# Mutating a minibinder against Ureaplasma UU088

The target is the nucleoid-associated protein UU088 from Ureaplasma: MDFQKLAQELKKMQNTLSKKQKEFEEKVFDFDYKGYVLVKIKGDLNIEAIEIKTEIVDPEDKETLQDILRAAINEAISITCKERDAIMNATIPKGTGLF

The starting binder is: SSLLRRIAEMLYAIVIPAERKIDAGADFDPEEVAEVIEAIFDILVENGNSPSIKEAARKASDYVDKNKKNMGKSDIKDILKMLKKMLKKVIKQ

Backbone model:
């Protein structure tokens, strides 16, 4: 077993993972929740903007607005994380492919 | 997360054959194996999903980096066992 080559291959893989993670963190995604809420979120999960349609803003029913916002934000986060995981998992050798 | 588990499974598949050969008395250069071990701990530091995993991996990586030129075969076997246990814990969470 060539341990020097193995160490270099592991370092190369980590560098690739770090690069793809940093590239993904700079991406910006727009999520439109049912036409009522637009969430603009970066790959690092920082929320850049939230736009809310006036027709769902009811001062007498704050609970419904809060529920819609929570759902929209959670969906945006969930989809962004799935995309991140798919890109990162494609970088990991399957089985013993590295060796 | 599934990413850390995938990484840990891949790393475990590297560690087990190496440990088996070393335990069976195969000759090896301790410094070269220490560099592999350090690289594996560094991957766990960068991709760990909890402060406890990251901190444990960081301490182990720093220890190996500082001592790799002076580690004997017994030291390598001990650290390899610790690494194996850490990877198993990650896979099972």
């Amino acid at each position: 077993m060539d341990f020097q080559k193995l160490a270099q291959e592991l370092k190369k893989m980590q560098n690739t993972l770090s690069k793809k993670q940093k590239e993904f963190e700079e991406k910006v995604f727009d999520f439109d929740y049912k036409g009522y809420v637009l969430v603009k979120i970066k790959g690092d999960l920082n929320i850049e903007a939230i736009e809310i349609k006036t027709e769902i803003v009811d001062p007498e029913d704050k609970e419904t607005l809060q529920d819609i916002l929570r759902a929209a934000i959670n969906e945006a986060i969930s989809i962004t994380c799935k995309e991140r995981d798919a890109i990162m998992n494609a970088t990991i050798p399957k089985g013993t492919g590295l060796f | 997360s599934s990413l850390l588990r995938r990484i840990a499974e891949m790393l475990y598949a590297i560690v087990i054959p190496a440990e088996r050969k070393i335990d069976a008395g195969a000759d090896f250069d301790p410094e070269e194996v220490a560099e592999v071990i350090e690289a594996i701990f560094d991957i766990l530091v960068e991709n760990g999903n909890s402060p406890s995993i990251k901190e444990a991996a960081r301490k182990a990586s720093d220890y190996v980096d500082k001592n790799k030129k002076n580690m004997g075969k017994s030291d390598i076997k001990d650290i390899l066992k610790m690494l194996k246990k850490m990877l198993k814990k990650v896979i099972k969470q």

All structures and binding effects here are computed estimates that await experimental confirmation.

## L3Y and E46Q

Binder L3, in helix 1, rests against target M88, N89 and I92, while E46, in helix 2, meets target Q14. Can L3Y with E46Q be regarded as beneficial?

No, the pair is predicted to be inconsequential, so the starting design remains the parent, the best binder so far. The tyrosine trades target I92 for D85, and the glutamine hydrogen-bonds to target Q14. Those bonds may merely replace bonds to water.

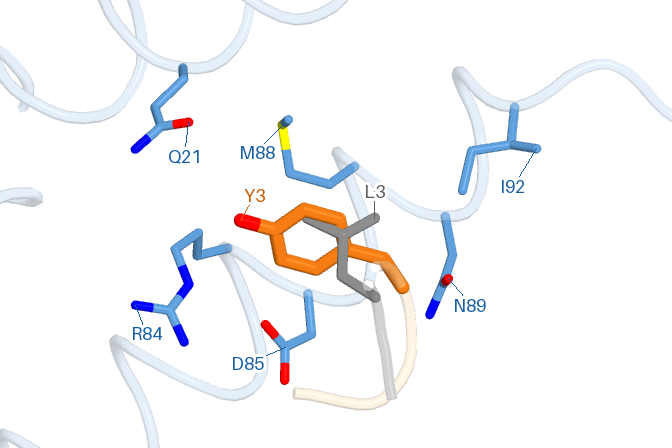
L3Y beside target D85, M88, N89 and I92, with the old side chain gray, the new one orange and target residues blue. Throughout, dashed lines are the polar contacts of just the one model drawn; some don't hold up in repeat predictions, and the text doesn't count them.

## S2R and I40F

Binder S2 grazes target N89, and I40, in helix 2, lies against target L10. Can the S2R/I40F variant out-bind the parent?

No, it is predicted to fall far short. No reliable bound arrangement emerges, so there are no contacts to interpret. A rigid phenyl ring may not fit the isoleucine's space, though the arginine could share the blame.

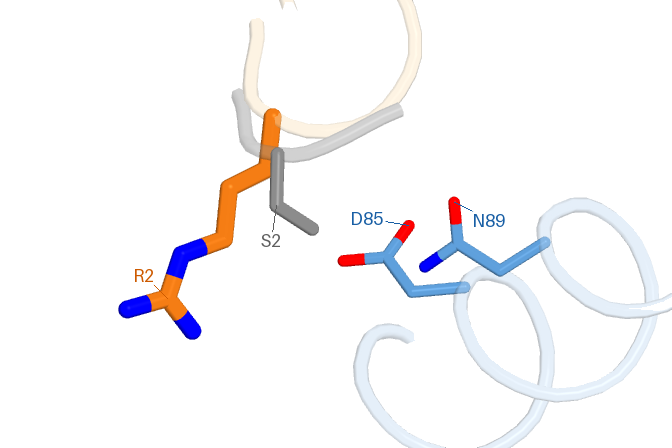
S2R near target D85 and N89, with the variant laid onto the parent's pose.

## L3F and E35Q

Binder L3 contacts target M88, N89 and I92, and E35, in helix 2, skims target A7. Does L3F with E35Q improve binding, or is it a liability?

Neither; the prediction is neutral, and the parent stays. The phenylalanine keeps the leucine's partners and adds target L17, while the glutamine remains peripheral. Position 3 seems to accept aromatic rings without rewarding them.

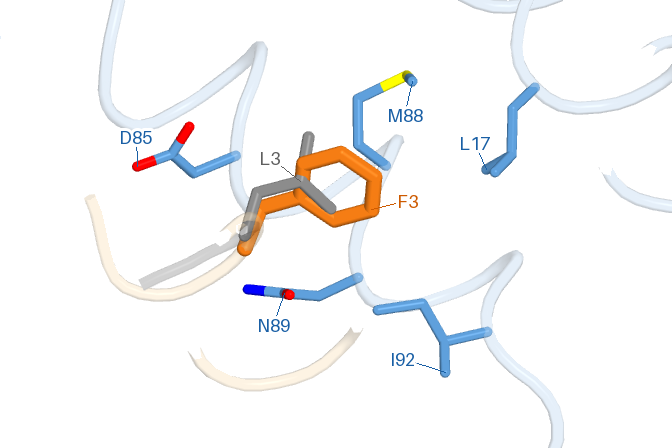
L3F among target L17, D85, M88, N89 and I92.

## M10W, L11W, V33L and N47W

In binder helix 1, M10 meets target M13 and L11 brushes target L10. In helix 2, V33 contacts target F3 and N47 hydrogen-bonds to target Q14. Can these four enlargements be regarded as beneficial?

No, they are predicted to be highly detrimental. Binder W10 reaches target L10, M13 and F99, W11 finds no lasting partner, and L33 stays on target F3. Binder W47 abandons target Q14 for L17, M88 and I92. Contacts made by binder L3, I7 and E32 disappear, suggesting that the added bulk displaces the helices.

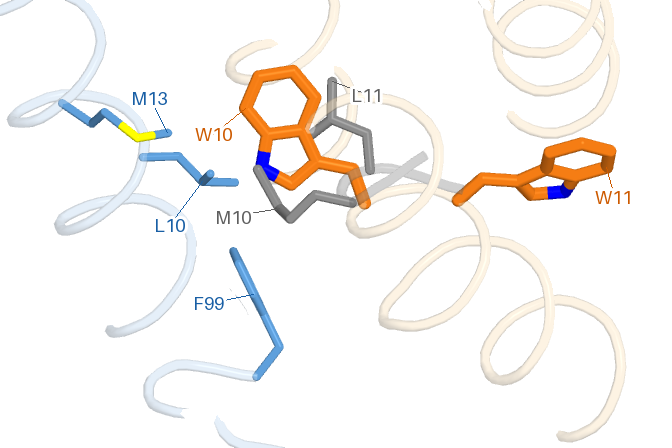
M10W and L11W near target L10, M13 and F99, with the parent laid onto the new pose.

## I7V and E32Y

Binder I7, in helix 1, leans on target I92, and E32, in helix 2, hydrogen-bonds to target Q4. Can the I7V/E32Y variant out-bind the parent?

No, it falls short in the prediction. Both new residues keep their partners, but the hydrogen bond goes, and binder L3 loses target I92. The shorter valine may cover this hydrophobic patch less well, although neither mutation is tested alone.

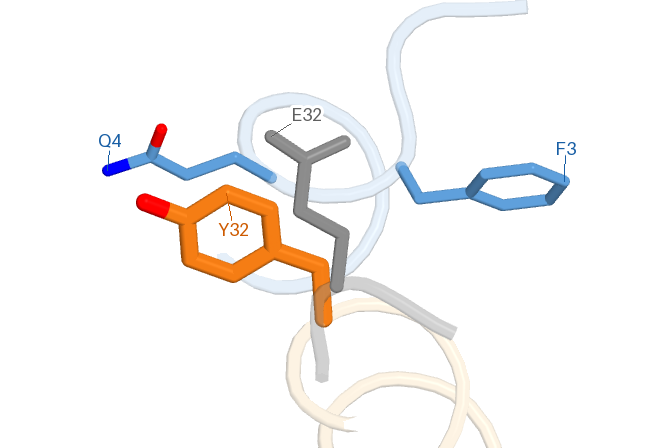
E32Y beside target F3 and Q4.

## F28W and I40K

Binder F28, in a loop, only grazes target F3, while I40 sits against target L10. Does F28W with I40K improve binding, or is it a liability?

It is a severe predicted liability, yielding no trustworthy model of the complex. Burying a lysine's charge against leucine would be costly, and position 40 is common to both variants without a dependable pose. The tryptophan may also contribute.

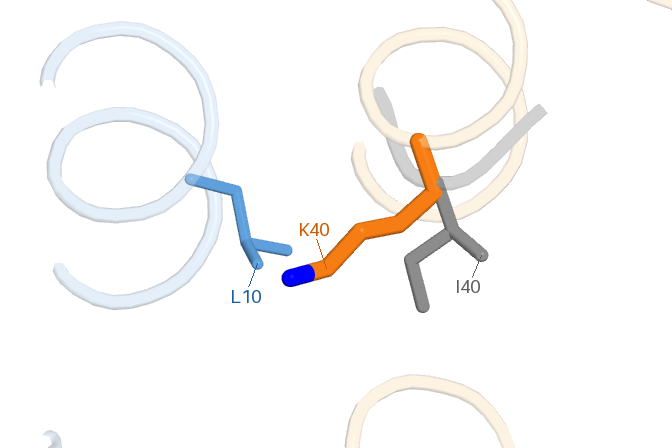
I40K near target L10, with the variant laid onto the parent's pose.

## S2V and I43V

Binder S2 lightly touches target N89, and I43, in helix 2, spans target L10, M13 and Q14. Can S2V with I43V be regarded as beneficial?

No, the pair is computed to be detrimental. Binder V2 makes no stable contact, and V43 retains only target M13. A new hydrogen bond from binder R6 to target N89 does not compensate. Isoleucine's extra carbon probably helps position 43 reach along the target helix.

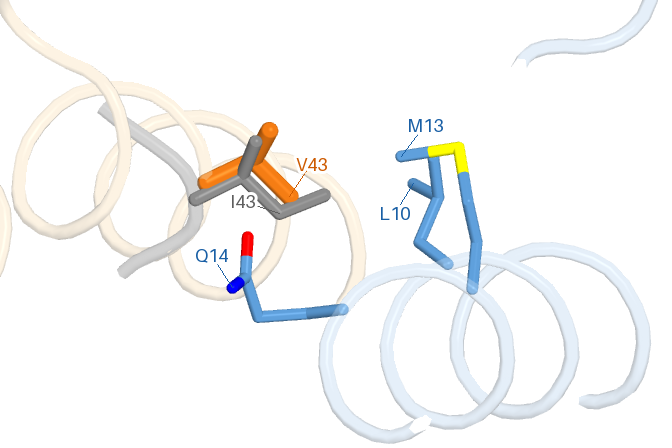
I43V beside target L10, M13 and Q14.

## M10Y and E46N

Binder M10 lies against target M13, and E46 against target Q14. Can the M10Y/E46N variant out-bind the parent?

Yes, by prediction it can, and it becomes the new parent. The tyrosine keeps target M13 and adds I92 and P93, while the asparagine stays with target Q14. Binder L3 gives up target I92, and binder I14 gives up target F99. The ring plausibly helps by bridging a target helix and loop, though the asparagine's share is unknown.

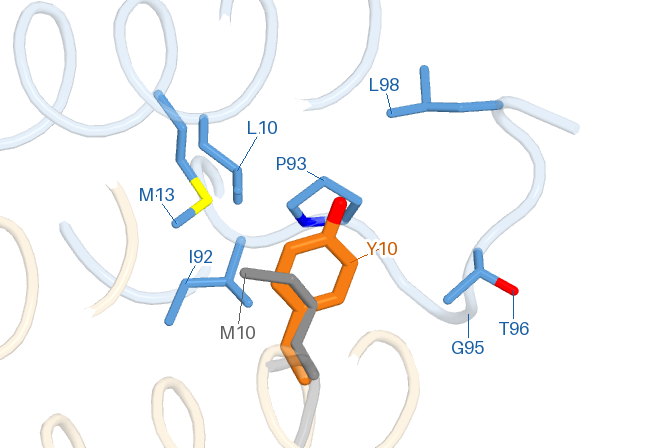
M10Y among target M13, I92, P93 and their neighbors.

## L3A, P17A, K21Y and S74R

Binder L3 now contacts target M88 and N89. Further along helix 1, P17 and K21 just brush target M1, while S74, in helix 4, has no regular partner. Does this set improve binding, or is it a liability?

It improves predicted binding, and all four mutations pass into the new parent. Binder A3 settles against target D85, to which binder S2 now hydrogen-bonds through backbone and side chain. Binder A17 meets target F99, Y21 covers target M1 and F3, and R74 stays unengaged.

A smaller residue at 3 may let the helix tip approach, removing proline may steady the helix, and tyrosine offers a broad face to nonpolar groups. These contributions cannot be separated.

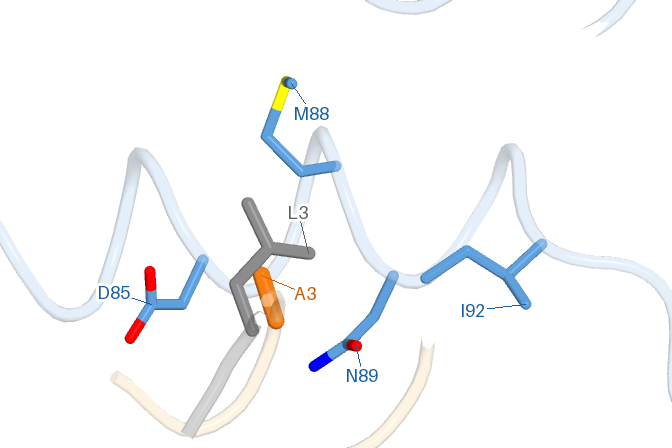
L3A near target D85, M88, N89 and I92.

## S2E, I7L, E32A and K88R

Binder S2 hydrogen-bonds to target D85, I7 contacts target I92, and E32 hydrogen-bonds to target Q4. Binder K88, in helix 4, has no steady partner. Can these mutations be regarded as beneficial?

No, they are inconsequential in the model, and the parent is kept. Binder E2 only skims the like-charged target D85, A32 shifts to target F3, and R88 remains unengaged. The leucine adds target M13 and M88. Either its wider reach offsets the lost hydrogen bonds, or those bonds matter little.

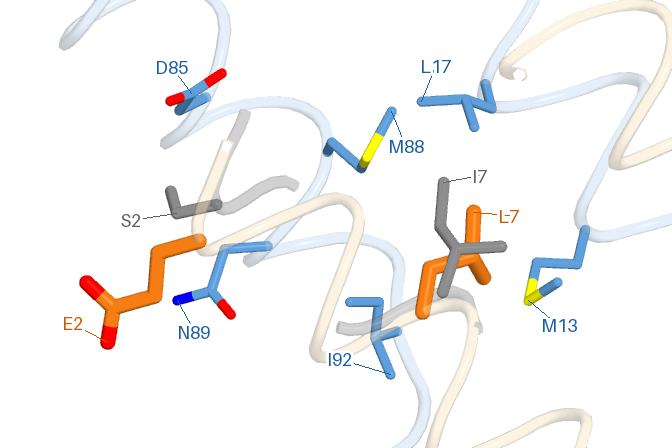
I7L and S2E near target M13, D85, M88 and I92.

## R6N and K77Q

Binder R6, in helix 1, lies along target N89 and I92, while K77, in helix 4, makes no consistent contact. Can the R6N/K77Q variant out-bind the parent?

No, it is predicted to tie, so the parent stands. The asparagine hydrogen-bonds to target N89 but leaves I92. Binder S1 gains a bond to target D85 as binder S2 loses its backbone bond there. This polar edge apparently permits several comparable arrangements.

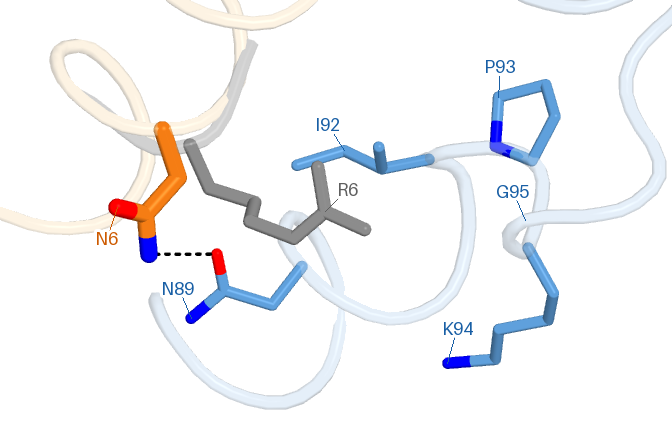
R6N beside target N89, I92 and P93.

## I7L and A18V

In binder helix 1, I7 touches target I92 and A18 touches target M1. Does I7L with A18V improve binding, or is it a liability?

Neither; it is computed to be neutral and is not adopted. The leucine adds target M13, the valine switches to target F3, and binder S2 loses its bonds to target D85. Having appeared in two ties, leucine looks like an acceptable, equally sized substitute at position 7.

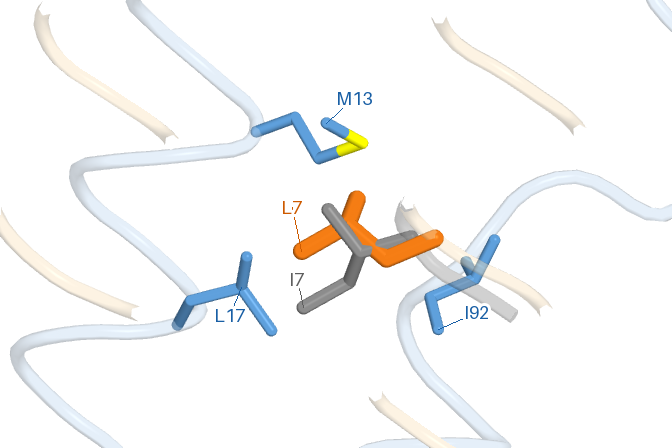
I7L beside target M13, L17 and I92.

## I7W and I43V

Binder I7 rests on target I92, and I43 on target L10 and Q14. Can I7W with I43V be regarded as beneficial?

No, the predicted effect is strongly detrimental. The tryptophan contacts target M13, L17, M88, T91 and I92, hydrogen-bonding to T91 and the M88 backbone. Yet binder V43 loses target L10, N46 loses target Q14, and S2 loses its bonds to target D85. The large ring may pry the surfaces apart while the valine leaves a gap, so a well-connected residue need not make a better binder.

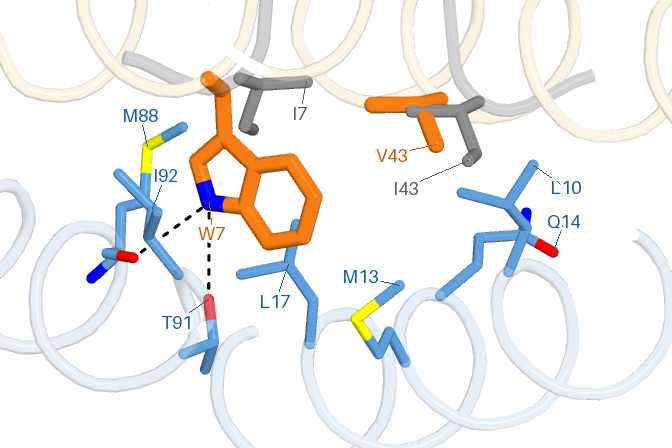
I7W and I43V among target L10, M13, Q14, M88, T91 and I92.

## S2R, I14Q, A17L and A18P

Binder S2 bonds to target D85. Along helix 1, I14 contacts target L6, L10 and F99, A17 meets target F99, and A18 meets target M1. Can this variant out-bind the parent?

No, it is expected to fall short. The arginine keeps only the backbone bond, the glutamine keeps only target L6, and the leucine moves to target M1. The proline touches target M1 and F3 but may distort its helix. A polar amide at 14 probably suits this oily cluster poorly.

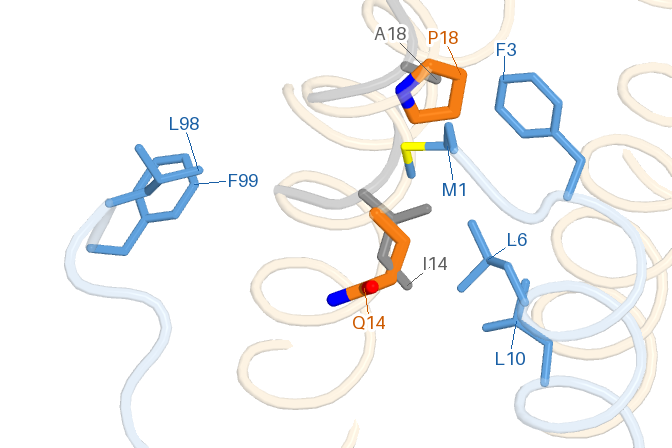
I14Q and A18P near target M1, F3, L6, L10 and F99.

## I7W, A18M, V36I and I40V

Binder I7 contacts target I92, and A18 contacts target M1. In helix 2, V36 sits against target F3, L6 and A7, and I40 against target L10. Does this combination improve binding, or is it a liability?

It is a major liability in the prediction. The tryptophan again spreads widely, the methionine adds target F3, and binder I36 adds target L10. However, binder V40 scarcely reaches that leucine, and binder I14 loses it. Crowding at 7 and underfilling at 40 are plausible causes, since every variant with I7W or a replacement for I40 fares much worse.

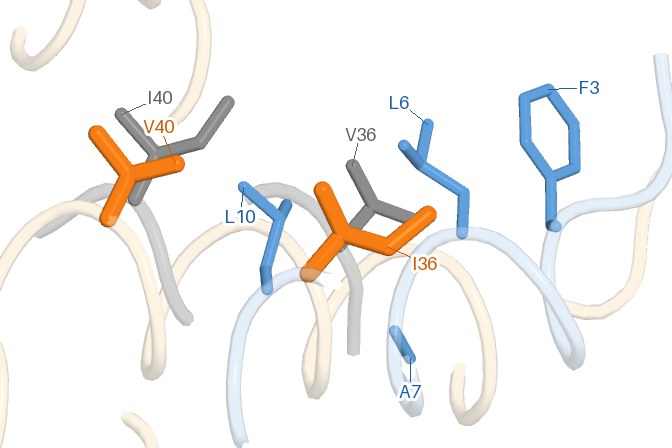
V36I and I40V beside target F3, L6, A7 and L10.

## Y10F, I14V, A17I and V36W

Binder Y10 bridges target M13, I92 and P93, while I14 contacts target L6, L10 and F99. Binder A17 meets target F99, and V36 meets target F3, L6 and A7. Can these mutations be regarded as beneficial?

No, they are modelled as detrimental. The phenylalanine exchanges target I92 for G95 and F99, and the valine keeps only target F99. The isoleucine moves to target M1 and T96, and the tryptophan gains no partners. As with I14Q, position 14 loses target L10, which may explain part of the decline.

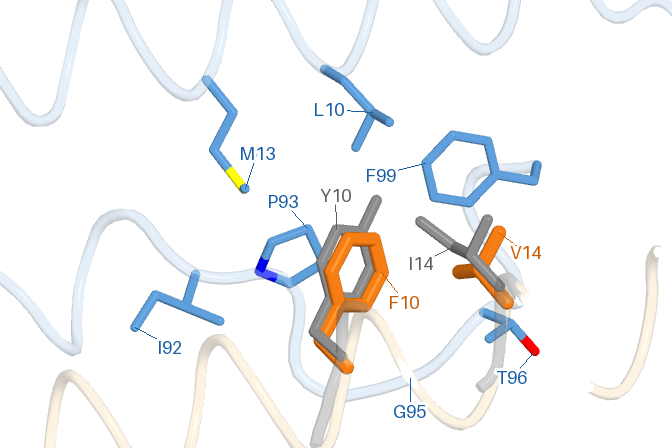
Y10F and I14V among target L10, M13, I92, P93 and F99.

## S2W, R6Q, A17D and E35H

Binder S2 bonds to target D85, R6 lies along target N89 and I92, and A17 touches target F99. Binder E35 forms a salt bridge with target K11. Can this variant out-bind the parent?

No, its predicted binding falls short. The tryptophan has no stable partner, the glutamine barely reaches the arginine's partners, and the histidine loses the salt bridge. The aspartate stays against target F99, a likely mismatch of charge and nonpolar ring. Several losses may add up.

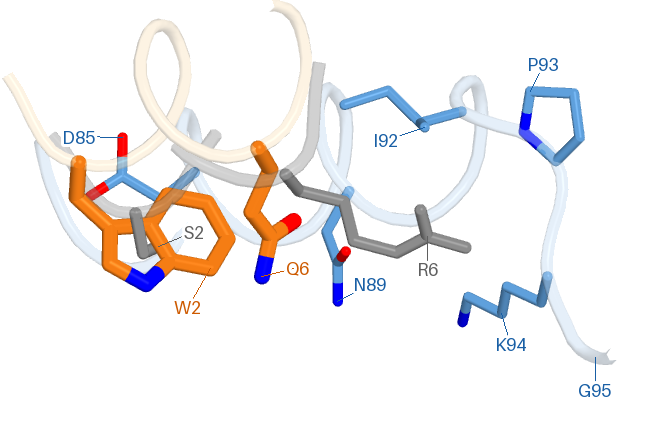
S2W and R6Q near target D85, N89 and I92.

## S1A and E32Y

Binder S1, at the chain's tip, brushes target R84 and D85, and E32 hydrogen-bonds to target Q4. Does S1A with E32Y improve binding, or is it a liability?

Neither; it is predicted to be neutral, and the parent is retained. The alanine's backbone bonds to target N89, while binder S2 loses its side-chain bond to target D85. The tyrosine touches target Q4 without a hydrogen bond. This tolerance hints that I7V caused the earlier I7V/E32Y decline, although the parents differ.

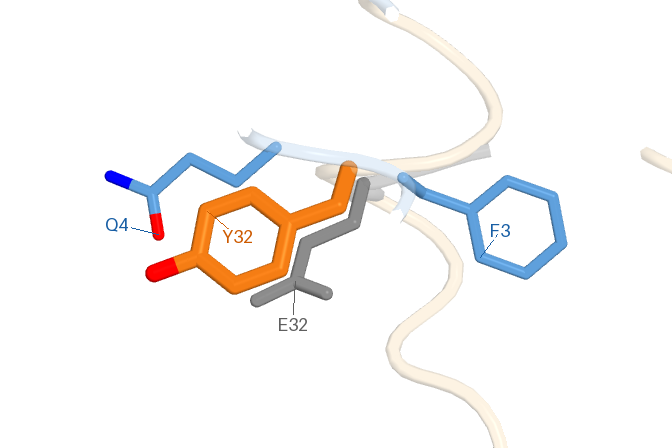
E32Y next to target F3 and Q4.

## What the predictions favor

The best design carries L3A, M10Y, P17A, K21Y, E46N and S74R. It is predicted to bind better than the start, with a confidently modelled interface.

Its sequence is: SSALRRIAEYLYAIVIAAERYIDAGADFDPEEVAEVIEAIFDILVNNGNSPSIKEAARKASDYVDKNKKNMGKRDIKDILKMLKKMLKKVIKQ

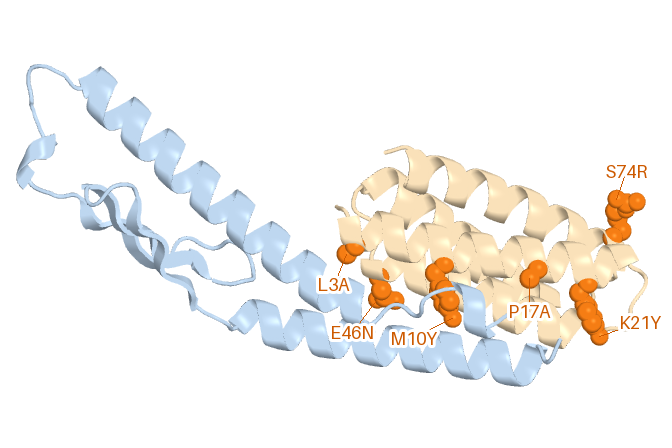
The final complex, with the target pale blue, the binder pale orange and side chains that differ from the start as orange spheres.

The predictions favor closely fitted hydrophobic side chains on binder helices 1 and 2. Isoleucines at 14, 40 and 43 surround target L10, while valines at 33 and 36 meet target F3. Position 7 suits isoleucine or leucine against target I92. Tyrosine at 10 links target M13 to I92 and P93, tyrosine at 21 covers target M1 and F3, and alanines fit at 3 and 17.

Polar residues line the edges, with binder S2 at target D85, E32 at target Q4, E35 at target K11, and N46 and N47 at target Q14. The bonds from binder S2 and E32 appear negotiable.

Although the mutations come in groups, the predictions argue against replacing binder I40, shortening I7, I14 or I43, putting charged or polar groups against target L10 or F99, and adding tryptophans to gain contact.